Interviewer: The target is a VOC domain-containing protein: MKMRRIDHLVLTVSDLEACKRFYHEVFDMPVIDDQTNDDVVTLRCGHQLIRLQKTDRANPLVAKHPTVGAADFCMIVGDQLEDVLHHLKSYYVEVITNEPIVKHGSEGEMRSIYLYDPDQNLLEISTYANK

The starting design is an 84-residue minibinder: MSEKELLDSFIRFIVEEQKKGLPEDAPLIEVVKLFKKALKEQGIEVSEEELAKVIKKMRKLGYLIGIYPLASRGREYYEKLKSQ

The predicted pose of the binder on its target:
């Protein structure tokens, strides 16, 4: 058996509209209509999807402990990190790391910055550009 | 102006402008620009660092979520603030 790739991630959110606007506007992620129900927002991040949903006790197919703020994941940006930092500052989004740090990802060495989303999920924003 | 006074002023400003027709879903960035302009017209200058501290505190208290200018908890705080 061979897994190919991650297709999508699901985030448990406290406020569906506020989180949608955050990812859509701050990270320029398109909101897409993938014919899921109205209780779910789907955003595109490159070749993957990010789905936002509130806790729904009627839905039997959820994480055992759907928890606001439990996610920790890395996203690759195509822009220079200096431009990303300036952009985040214009939204009054605090970056936890003052300087980018060197990390190792799936394609080798990368430079990373860290921030929290509206629900305190840890977001790593990274580039593989070595300049 | 203290951080609390600035926070209270910003919340009052948001509610007042929404009563005048500012959309409740107006981007936070645009609302902050309007607030800074209003303060400057009153002779009050506020630094970006002071505003960032207020916004950070509003997020921590749940008065503002993400880039949404005022959440339900922030409106509840306004009602308490107005009645004082």
């Amino acid at each position: 058996m061979k897994m190919r790739r991650i297709d999508h991630l699901v985030l448990t959110v406290s406020d569906l509209e506020a989180c949608k606007r955050f990812y859509h506007e701050v990270f320029d992620m398109p909101v897409i209509d993938d014919q899921t129900n109205d209780d779910v927002v789907t955003l595109r991040c490159g070749h993957q999807l990010i789905r936002l949903q509130k806790t729904d006790r009627a839905n039997p197919l959820v994480a055992k402990h759907p928890t606001v703020g439990a996610a920790d994941f890395c996203m690759i940006v195509g822009d220079q990190l200096e431009d990303v930092l300036h952009h985040l500052k214009s939204y009054y989004v605090e970056v936890i790391t003052n300087e980018p740090i060197v990390k190792h990802g799936s394609e080798g060495e990368m430079r990373s910055i860290y921030l929290y989303d509206p629900d305190q999920n840890l977001l790593e924003i990274s580039t593989y550009a070595n300049k | 102006m203290s951080e609390k006074e600035l926070l209270d002023s910003f919340i009052r400003f948001i509610v007042e402008e929404q009563k005048k027709g500012l959309p409740e879903d107006a981007p936070l960035i645009e609302v902050v620009k309007l607030f800074k302009k209003a303060l400057k017209e009153q002779g009050i200058e506020v630094s970006e660092e002071e505003l960032a501290k207020v916004i950070k505190k509003m997020r921590k208290l749940g008065y503002l979520i993400g880039i949404y200018p005022l959440a339900s908890r922030g409106r509840e705080y306004y009602e308490k603030l107005k009645s004082q």

How does it sit?

Designer: All structures and binding effects here are computed predictions, not laboratory measurements. The binder's second and third helices gather around target Tyr91 and Tyr92, while two binder loops reach a target helix bearing Arg21 and Glu25.

Interviewer: Binder Val32, in the second helix, rests against target Tyr92. How does Val32 to Leu stack up against the start?

Designer: Roughly level in predicted binding, though its placement is uncertain. The start remains the reference, the best design so far, on which each mutant is built.

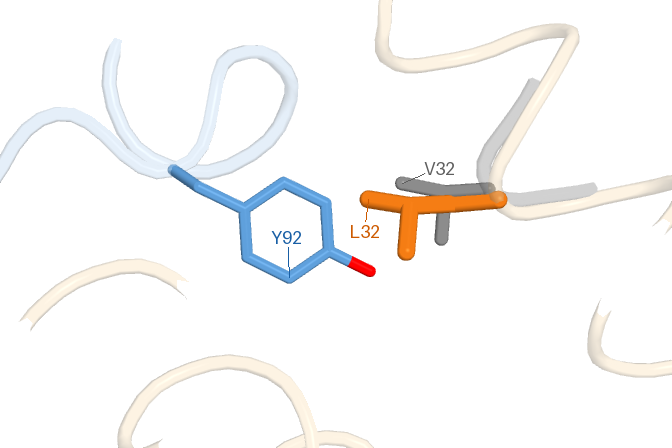
Val32 to Leu near target Tyr92, with the old side chain gray, the new orange and target residues blue. Dashes in these pictures mark polar contacts in a single prediction; the text follows the consensus of the predictions, so the two can differ.

Interviewer: In the binder's third helix, Lys56 forms a salt bridge with target Glu94, and Arg59 hydrogen-bonds to the backbone of target Tyr91 and Tyr92. Briefly: Lys56 to Asn, Arg59 to Phe, and binding?

Designer: The pair is predicted to impair it. No reliable pose emerges, but Asn lacks the charge and a Phe side chain cannot donate those hydrogen bonds, so either loss could matter.

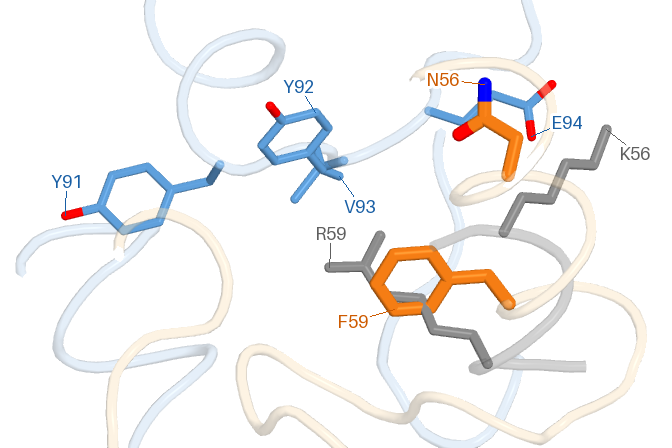
Lys56 to Asn and Arg59 to Phe near target Tyr91, Tyr92 and Glu94.

Interviewer: Binder Val32 and Ile55 both touch target Tyr92. Is Val32 to Lys with Ile55 to Val a downgrade?

Designer: Yes, a predicted downgrade, with no dependable pose. Adding charge and trimming nonpolar surface may both disturb packing around the ring.

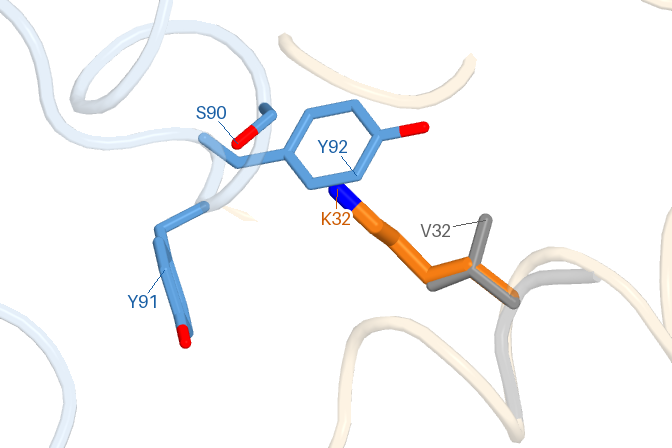
Val32 to Lys, overlaid on the earlier design's pose, near target Tyr91 and Tyr92.

Interviewer: Binder loop residue Pro27 grazes target Arg21 and Glu25, and Ile29 lies against target Ser90 and Tyr91. What are Pro27 to Arg and Ile29 to Pro likely to do?

Designer: Greatly enhance predicted binding, making this the reference. Arg27 meets target Glu25, and Pro29 keeps the old contacts. Binder Ala26 gains a backbone hydrogen bond to target Arg21, while Leu28 and Leu51 reach target Tyr91 and Tyr92, respectively. Proline may steady the start of the second helix, and arginine suits an acidic neighbour, but neither earns separate credit.

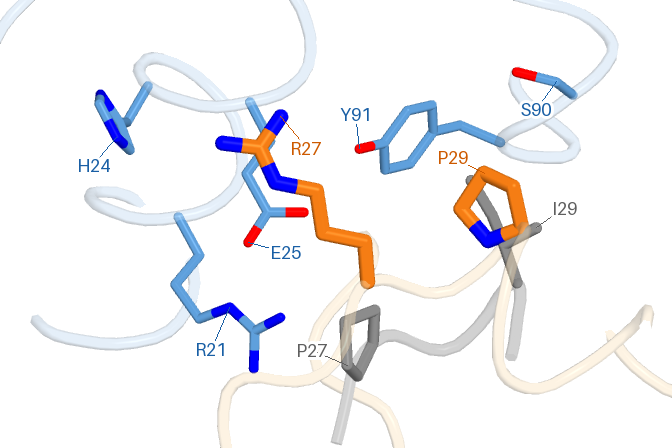
Pro27 to Arg and Ile29 to Pro near target Glu25, Ser90 and Tyr91.

Interviewer: Binder loop residue Ile67 touches target Arg21, Phe22, Glu25 and Tyr91. I need something at least as good as the reference. Does Ile67 to Val clear that bar?

Designer: Yes, it is predicted to surpass it, and is carried forward. Val67 keeps all but the Glu25 contact. Binder Arg27 gains target Tyr91, and binder Tyr68 leaves target Glu17. The smaller branched side chain may fit more comfortably.

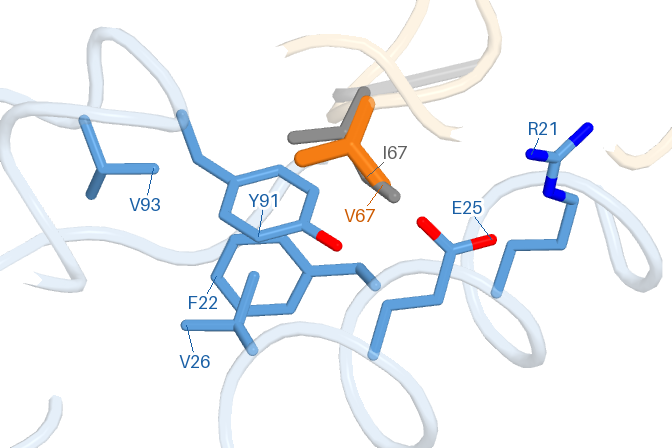
Ile67 to Val near target Arg21, Phe22 and Tyr91.

Interviewer: Binder Asp25 hydrogen-bonds through its backbone to target Arg21, and Pro29 sits on target Ser90 and Tyr91. Does Asp25 to Trp with Pro29 to Ile retain less affinity?

Designer: Yes, far less is predicted, with no trustworthy pose. Losing proline's rigidity could be responsible, as could the bulky Trp.

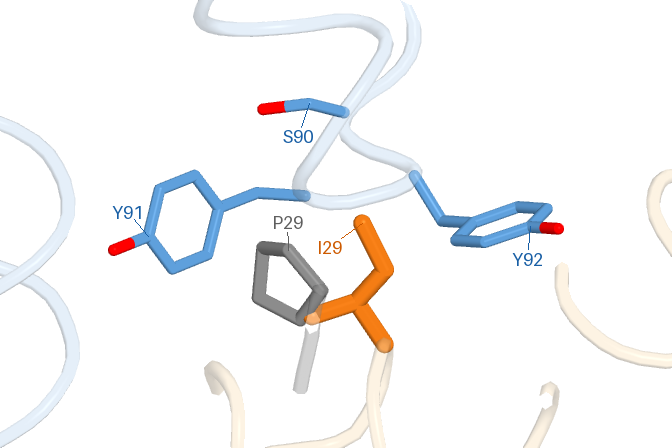
Pro29 to Ile near target Ser90, Tyr91 and Tyr92.

Interviewer: How does Pro29 to Leu with Arg59 to Ile compare? That replaces the proline against target Ser90 and Tyr91, and the arginine bonded to the target backbone.

Designer: Far behind the reference in predicted binding. The pose is unresolved, but these nonpolar replacements offer neither proline's constraint nor arginine's hydrogen bonds, which may explain it.

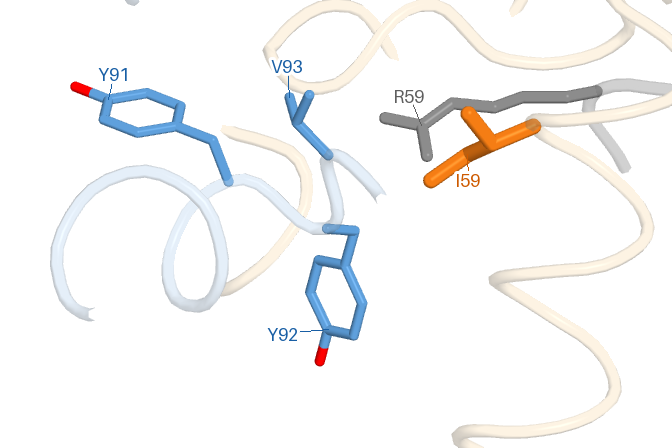
Arg59 to Ile near target Tyr91, Tyr92 and Val93.

Interviewer: And Asp25 to Leu with Arg59 to Leu, where the binder bonds to target Arg21 and the backbone of both tyrosines?

Designer: Modelled binding is severely impaired, and the placement is unclear. Leu could keep a backbone bond at binder position 25, so I suspect the missing arginine, though this pair cannot prove it.

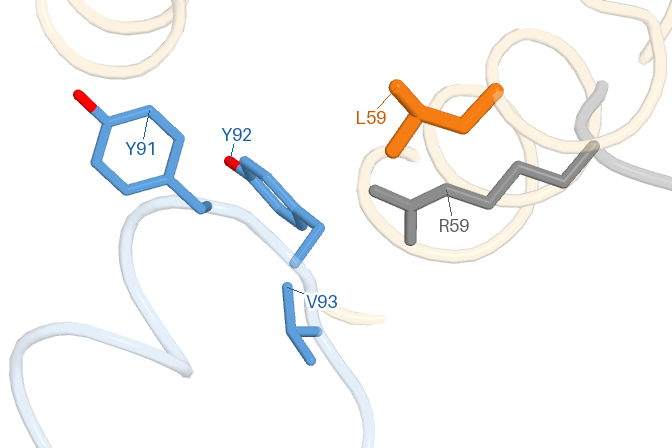
Arg59 to Leu near target Tyr91, Tyr92 and Val93.

Interviewer: Binder Pro29 contacts target Ser90 and Tyr91, while Val67 contacts target Arg21, Phe22 and Tyr91. Should Pro29 to Ala with Val67 to Ile count as a downgrade?

Designer: Yes, a large one in the predictions. Ala29 only brushes target Ser90 and Tyr92, and Ile67 trades target Phe22 for Glu25. Binder Glu24 and Ala26 lose their backbone bonds to target Arg21. Binder Arg27 exchanges packing for a salt bridge with target Glu25, but nears the like-charged Arg21. The loop seems to shift unfavorably.

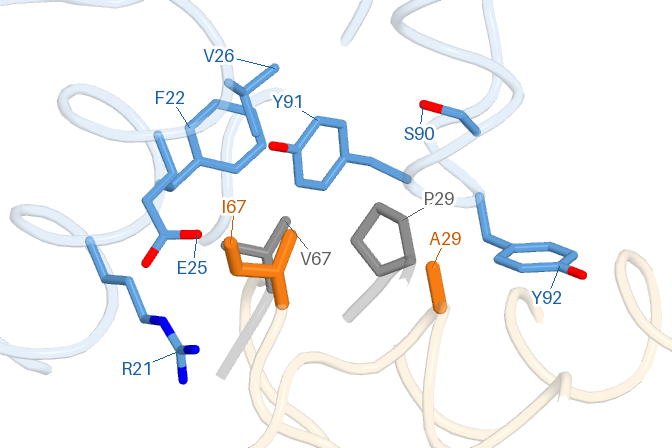
Pro29 to Ala and Val67 to Ile near target Arg21, Glu25 and Tyr91.

Interviewer: Binder Arg27 lies against target Glu25 and shares target Tyr91 with Pro29. What would Arg27 to Pro with Pro29 to Glu do to binding?

Designer: It is expected to diminish sharply. Without a credible pose, I can only infer that the junction of loop and helix loses a useful shape.

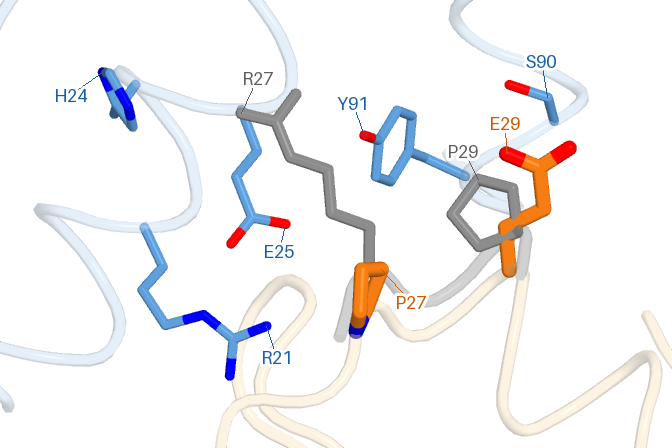
Arg27 to Pro and Pro29 to Glu near target Glu25, Ser90 and Tyr91.

Interviewer: Take Val67 to Leu alone, at the contact with target Arg21, Phe22 and Tyr91. Does it at least match the reference?

Designer: No, its predicted binding falls far short. Leu67 keeps target Phe22 and Tyr91 and adds Glu25 and Val26, but loses Arg21. Since Val also beats Ile, size and shape probably matter more here than added hydrophobic surface.

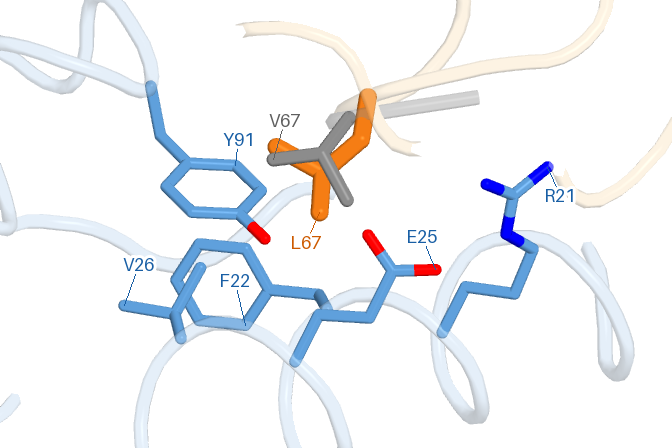
Val67 to Leu near target Arg21, Phe22, Val26 and Tyr91.

Interviewer: Binder Asp25 has that backbone bond to target Arg21. Does the Asp25 to Arg mutant retain less affinity?

Designer: No, about the same is predicted, so the reference stays. The bond survives the charge reversal, presumably because it needs no particular side chain.

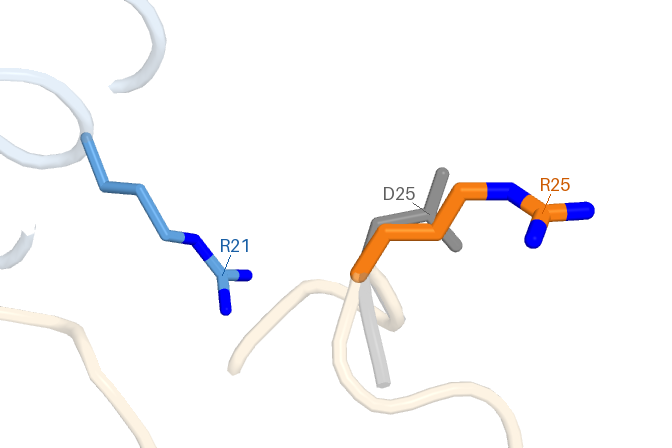
Asp25 to Arg near target Arg21.

Interviewer: Binder Val32 touches target Tyr92, and loop residue Tyr68 touches target Arg21. How does Val32 to Ala with Tyr68 to Ala stack up?

Designer: Ahead in predicted binding, and it becomes the reference. Both alanines keep those contacts, and binder Leu28 gains target Tyr92. Less bulk may let the surfaces settle together, though either mutation could be responsible.

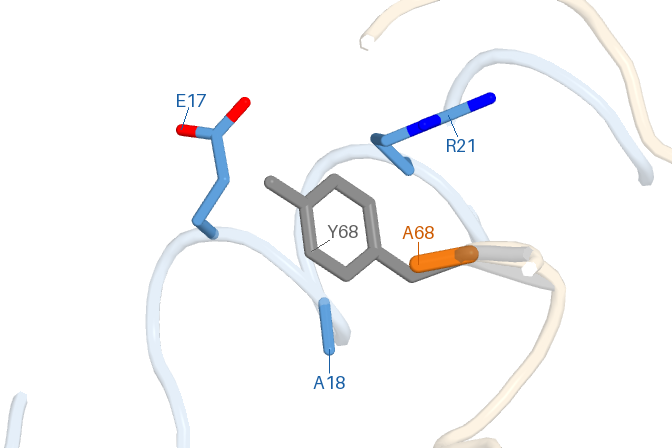
Tyr68 to Ala near target Glu17, Ala18 and Arg21.

Interviewer: Binder Val67 now touches target Arg21, Phe22, Glu25, Val26 and Tyr91, and Arg59 still holds the target backbone. Briefly: Arg59 to Met, Val67 to Trp, and binding?

Designer: Heavily impaired, by prediction, with no settled pose. Met cannot replace arginine's hydrogen bonds, and Trp probably crowds valine's niche.

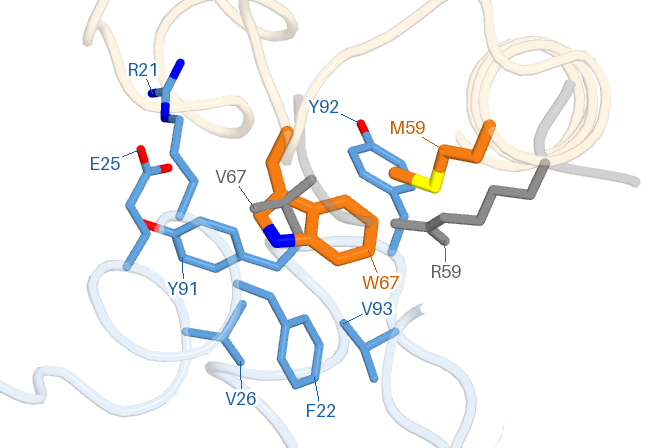
Arg59 to Met and Val67 to Trp near target Phe22, Tyr91 and Tyr92.

Interviewer: Is Arg27 to Ser with Pro29 to Ala a downgrade? Together, the old residues cover target Glu25, Ser90 and Tyr91.

Designer: Yes, a steep predicted downgrade. Both replacements touch only target Tyr91, and binder Ala68 loses target Arg21. Reduced coverage and a looser backbone are plausible causes.

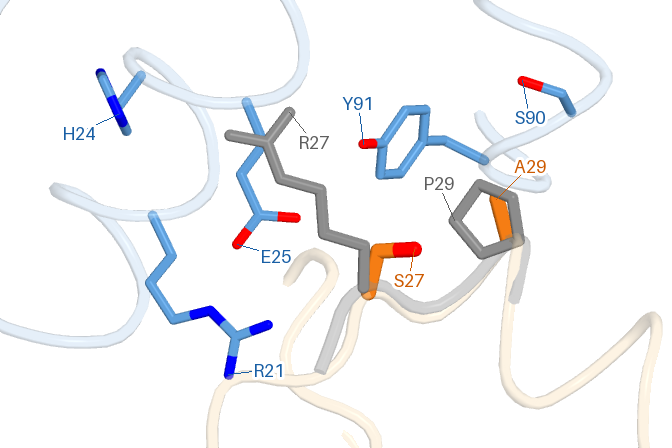
Arg27 to Ser and Pro29 to Ala near target Glu25, Ser90 and Tyr91.

Interviewer: Binder Ile55 leans on target Tyr92, and Val67 nestles by target Phe22 and Tyr91. What's Ile55 to Tyr with Val67 to Trp likely to do?

Designer: Greatly diminish modelled binding. No clear placement emerges, but two large aromatics may overfill the interface.

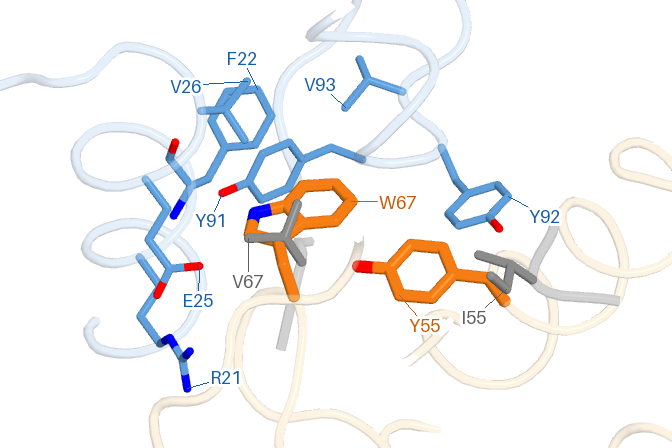
Ile55 to Tyr and Val67 to Trp near target Phe22, Tyr91 and Tyr92.

Interviewer: In the binder's third helix, Ala52 touches target Tyr92 and Lys56 pairs with target Glu94. Does Ala52 to Arg with Lys56 to Thr meet the reference's standard?

Designer: Yes, it roughly matches it in the predictions, without replacing it. Arg52 still touches target Tyr92, while Thr56 makes no lasting contact. The salt bridge may be dispensable, unless Arg52 compensates.

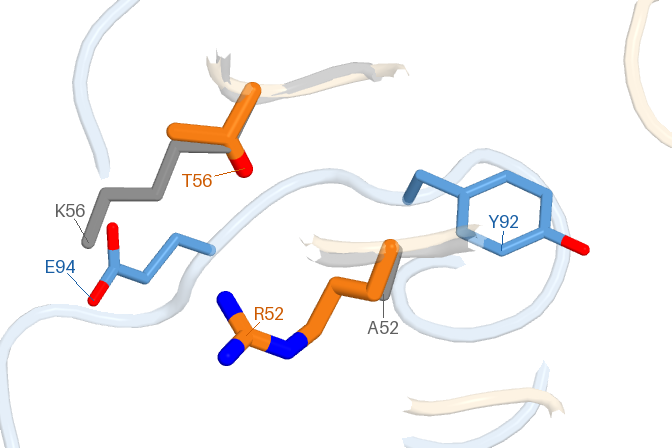
Ala52 to Arg and Lys56 to Thr near target Tyr92 and Glu94.

Interviewer: Binder Gly66 skims target Pro118, beside Val67 in its niche by target Phe22. Does Gly66 to Val with Val67 to Met retain less affinity?

Designer: Yes, much less is predicted, and the pose is uncertain. The loop may need glycine's flexibility, valine's compactness at position 67, or both.

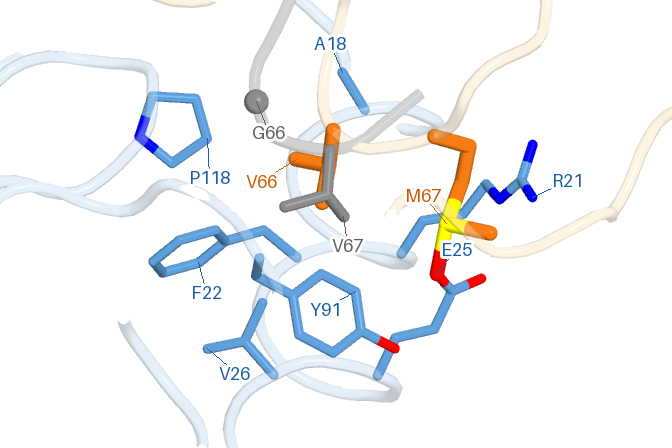
Gly66 to Val and Val67 to Met near target Phe22, Tyr91 and Pro118.

Interviewer: Binder Asp25 and Ala26 both offer backbone bonds to target Arg21. How does Asp25 to Tyr with Ala26 to Tyr compare?

Designer: Behind the reference in predicted binding. Tyr26 keeps its bond, but Tyr25 has no stable contact, and binder Glu24 and Ala68 both lose target Arg21. The two rings may distort the loop.

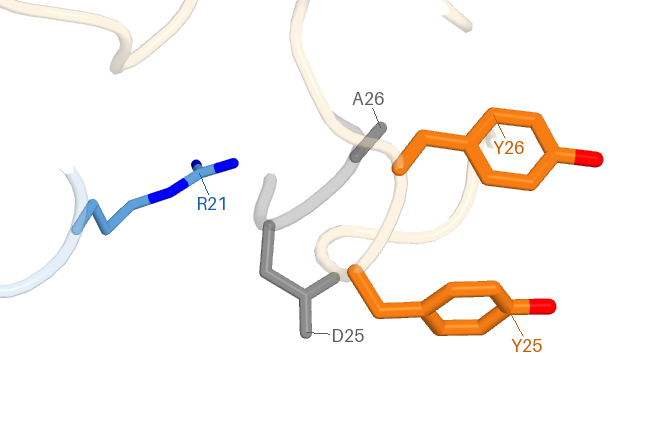
Asp25 to Tyr and Ala26 to Tyr near target Arg21.

Interviewer: Which design comes out best overall?

Designer: The one carrying Pro27 to Arg, Ile29 to Pro, Val32 to Ala, Ile67 to Val and Tyr68 to Ala. It is predicted to bind far better than the start, with a confidently modelled interface.

Its sequence is: MSEKELLDSFIRFIVEEQKKGLPEDARLPEVAKLFKKALKEQGIEVSEEELAKVIKKMRKLGYLIGVAPLASRGREYYEKLKSQ

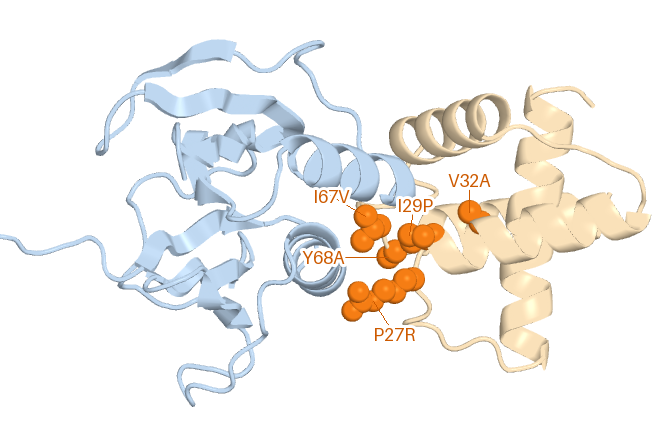
The final complex, with the target pale blue, the binder pale orange and side chains that differ from the start as orange spheres.

Interviewer: So what does this target want from a binder?

Designer: The predictions favor nonpolar packing around target Tyr91 and Tyr92 from binder Leu28, Pro29, Ala32, Leu51 and Ile55, with hydrogen bonds from Glu48 and Arg59. They also favor binder Arg27 against target Glu25, a compact Val at binder position 67, and a loop that presents the backbone of positions 24 to 26 to target Arg21. Alanine suffices at binder position 68, and the charge at 25 seems unimportant.

They argue against enlarging Val67 or putting aromatics at both 25 and 26. Pro29 and Arg59 look worth keeping too: every mutant replacing either is predicted to bind worse, although each also carries a second mutation.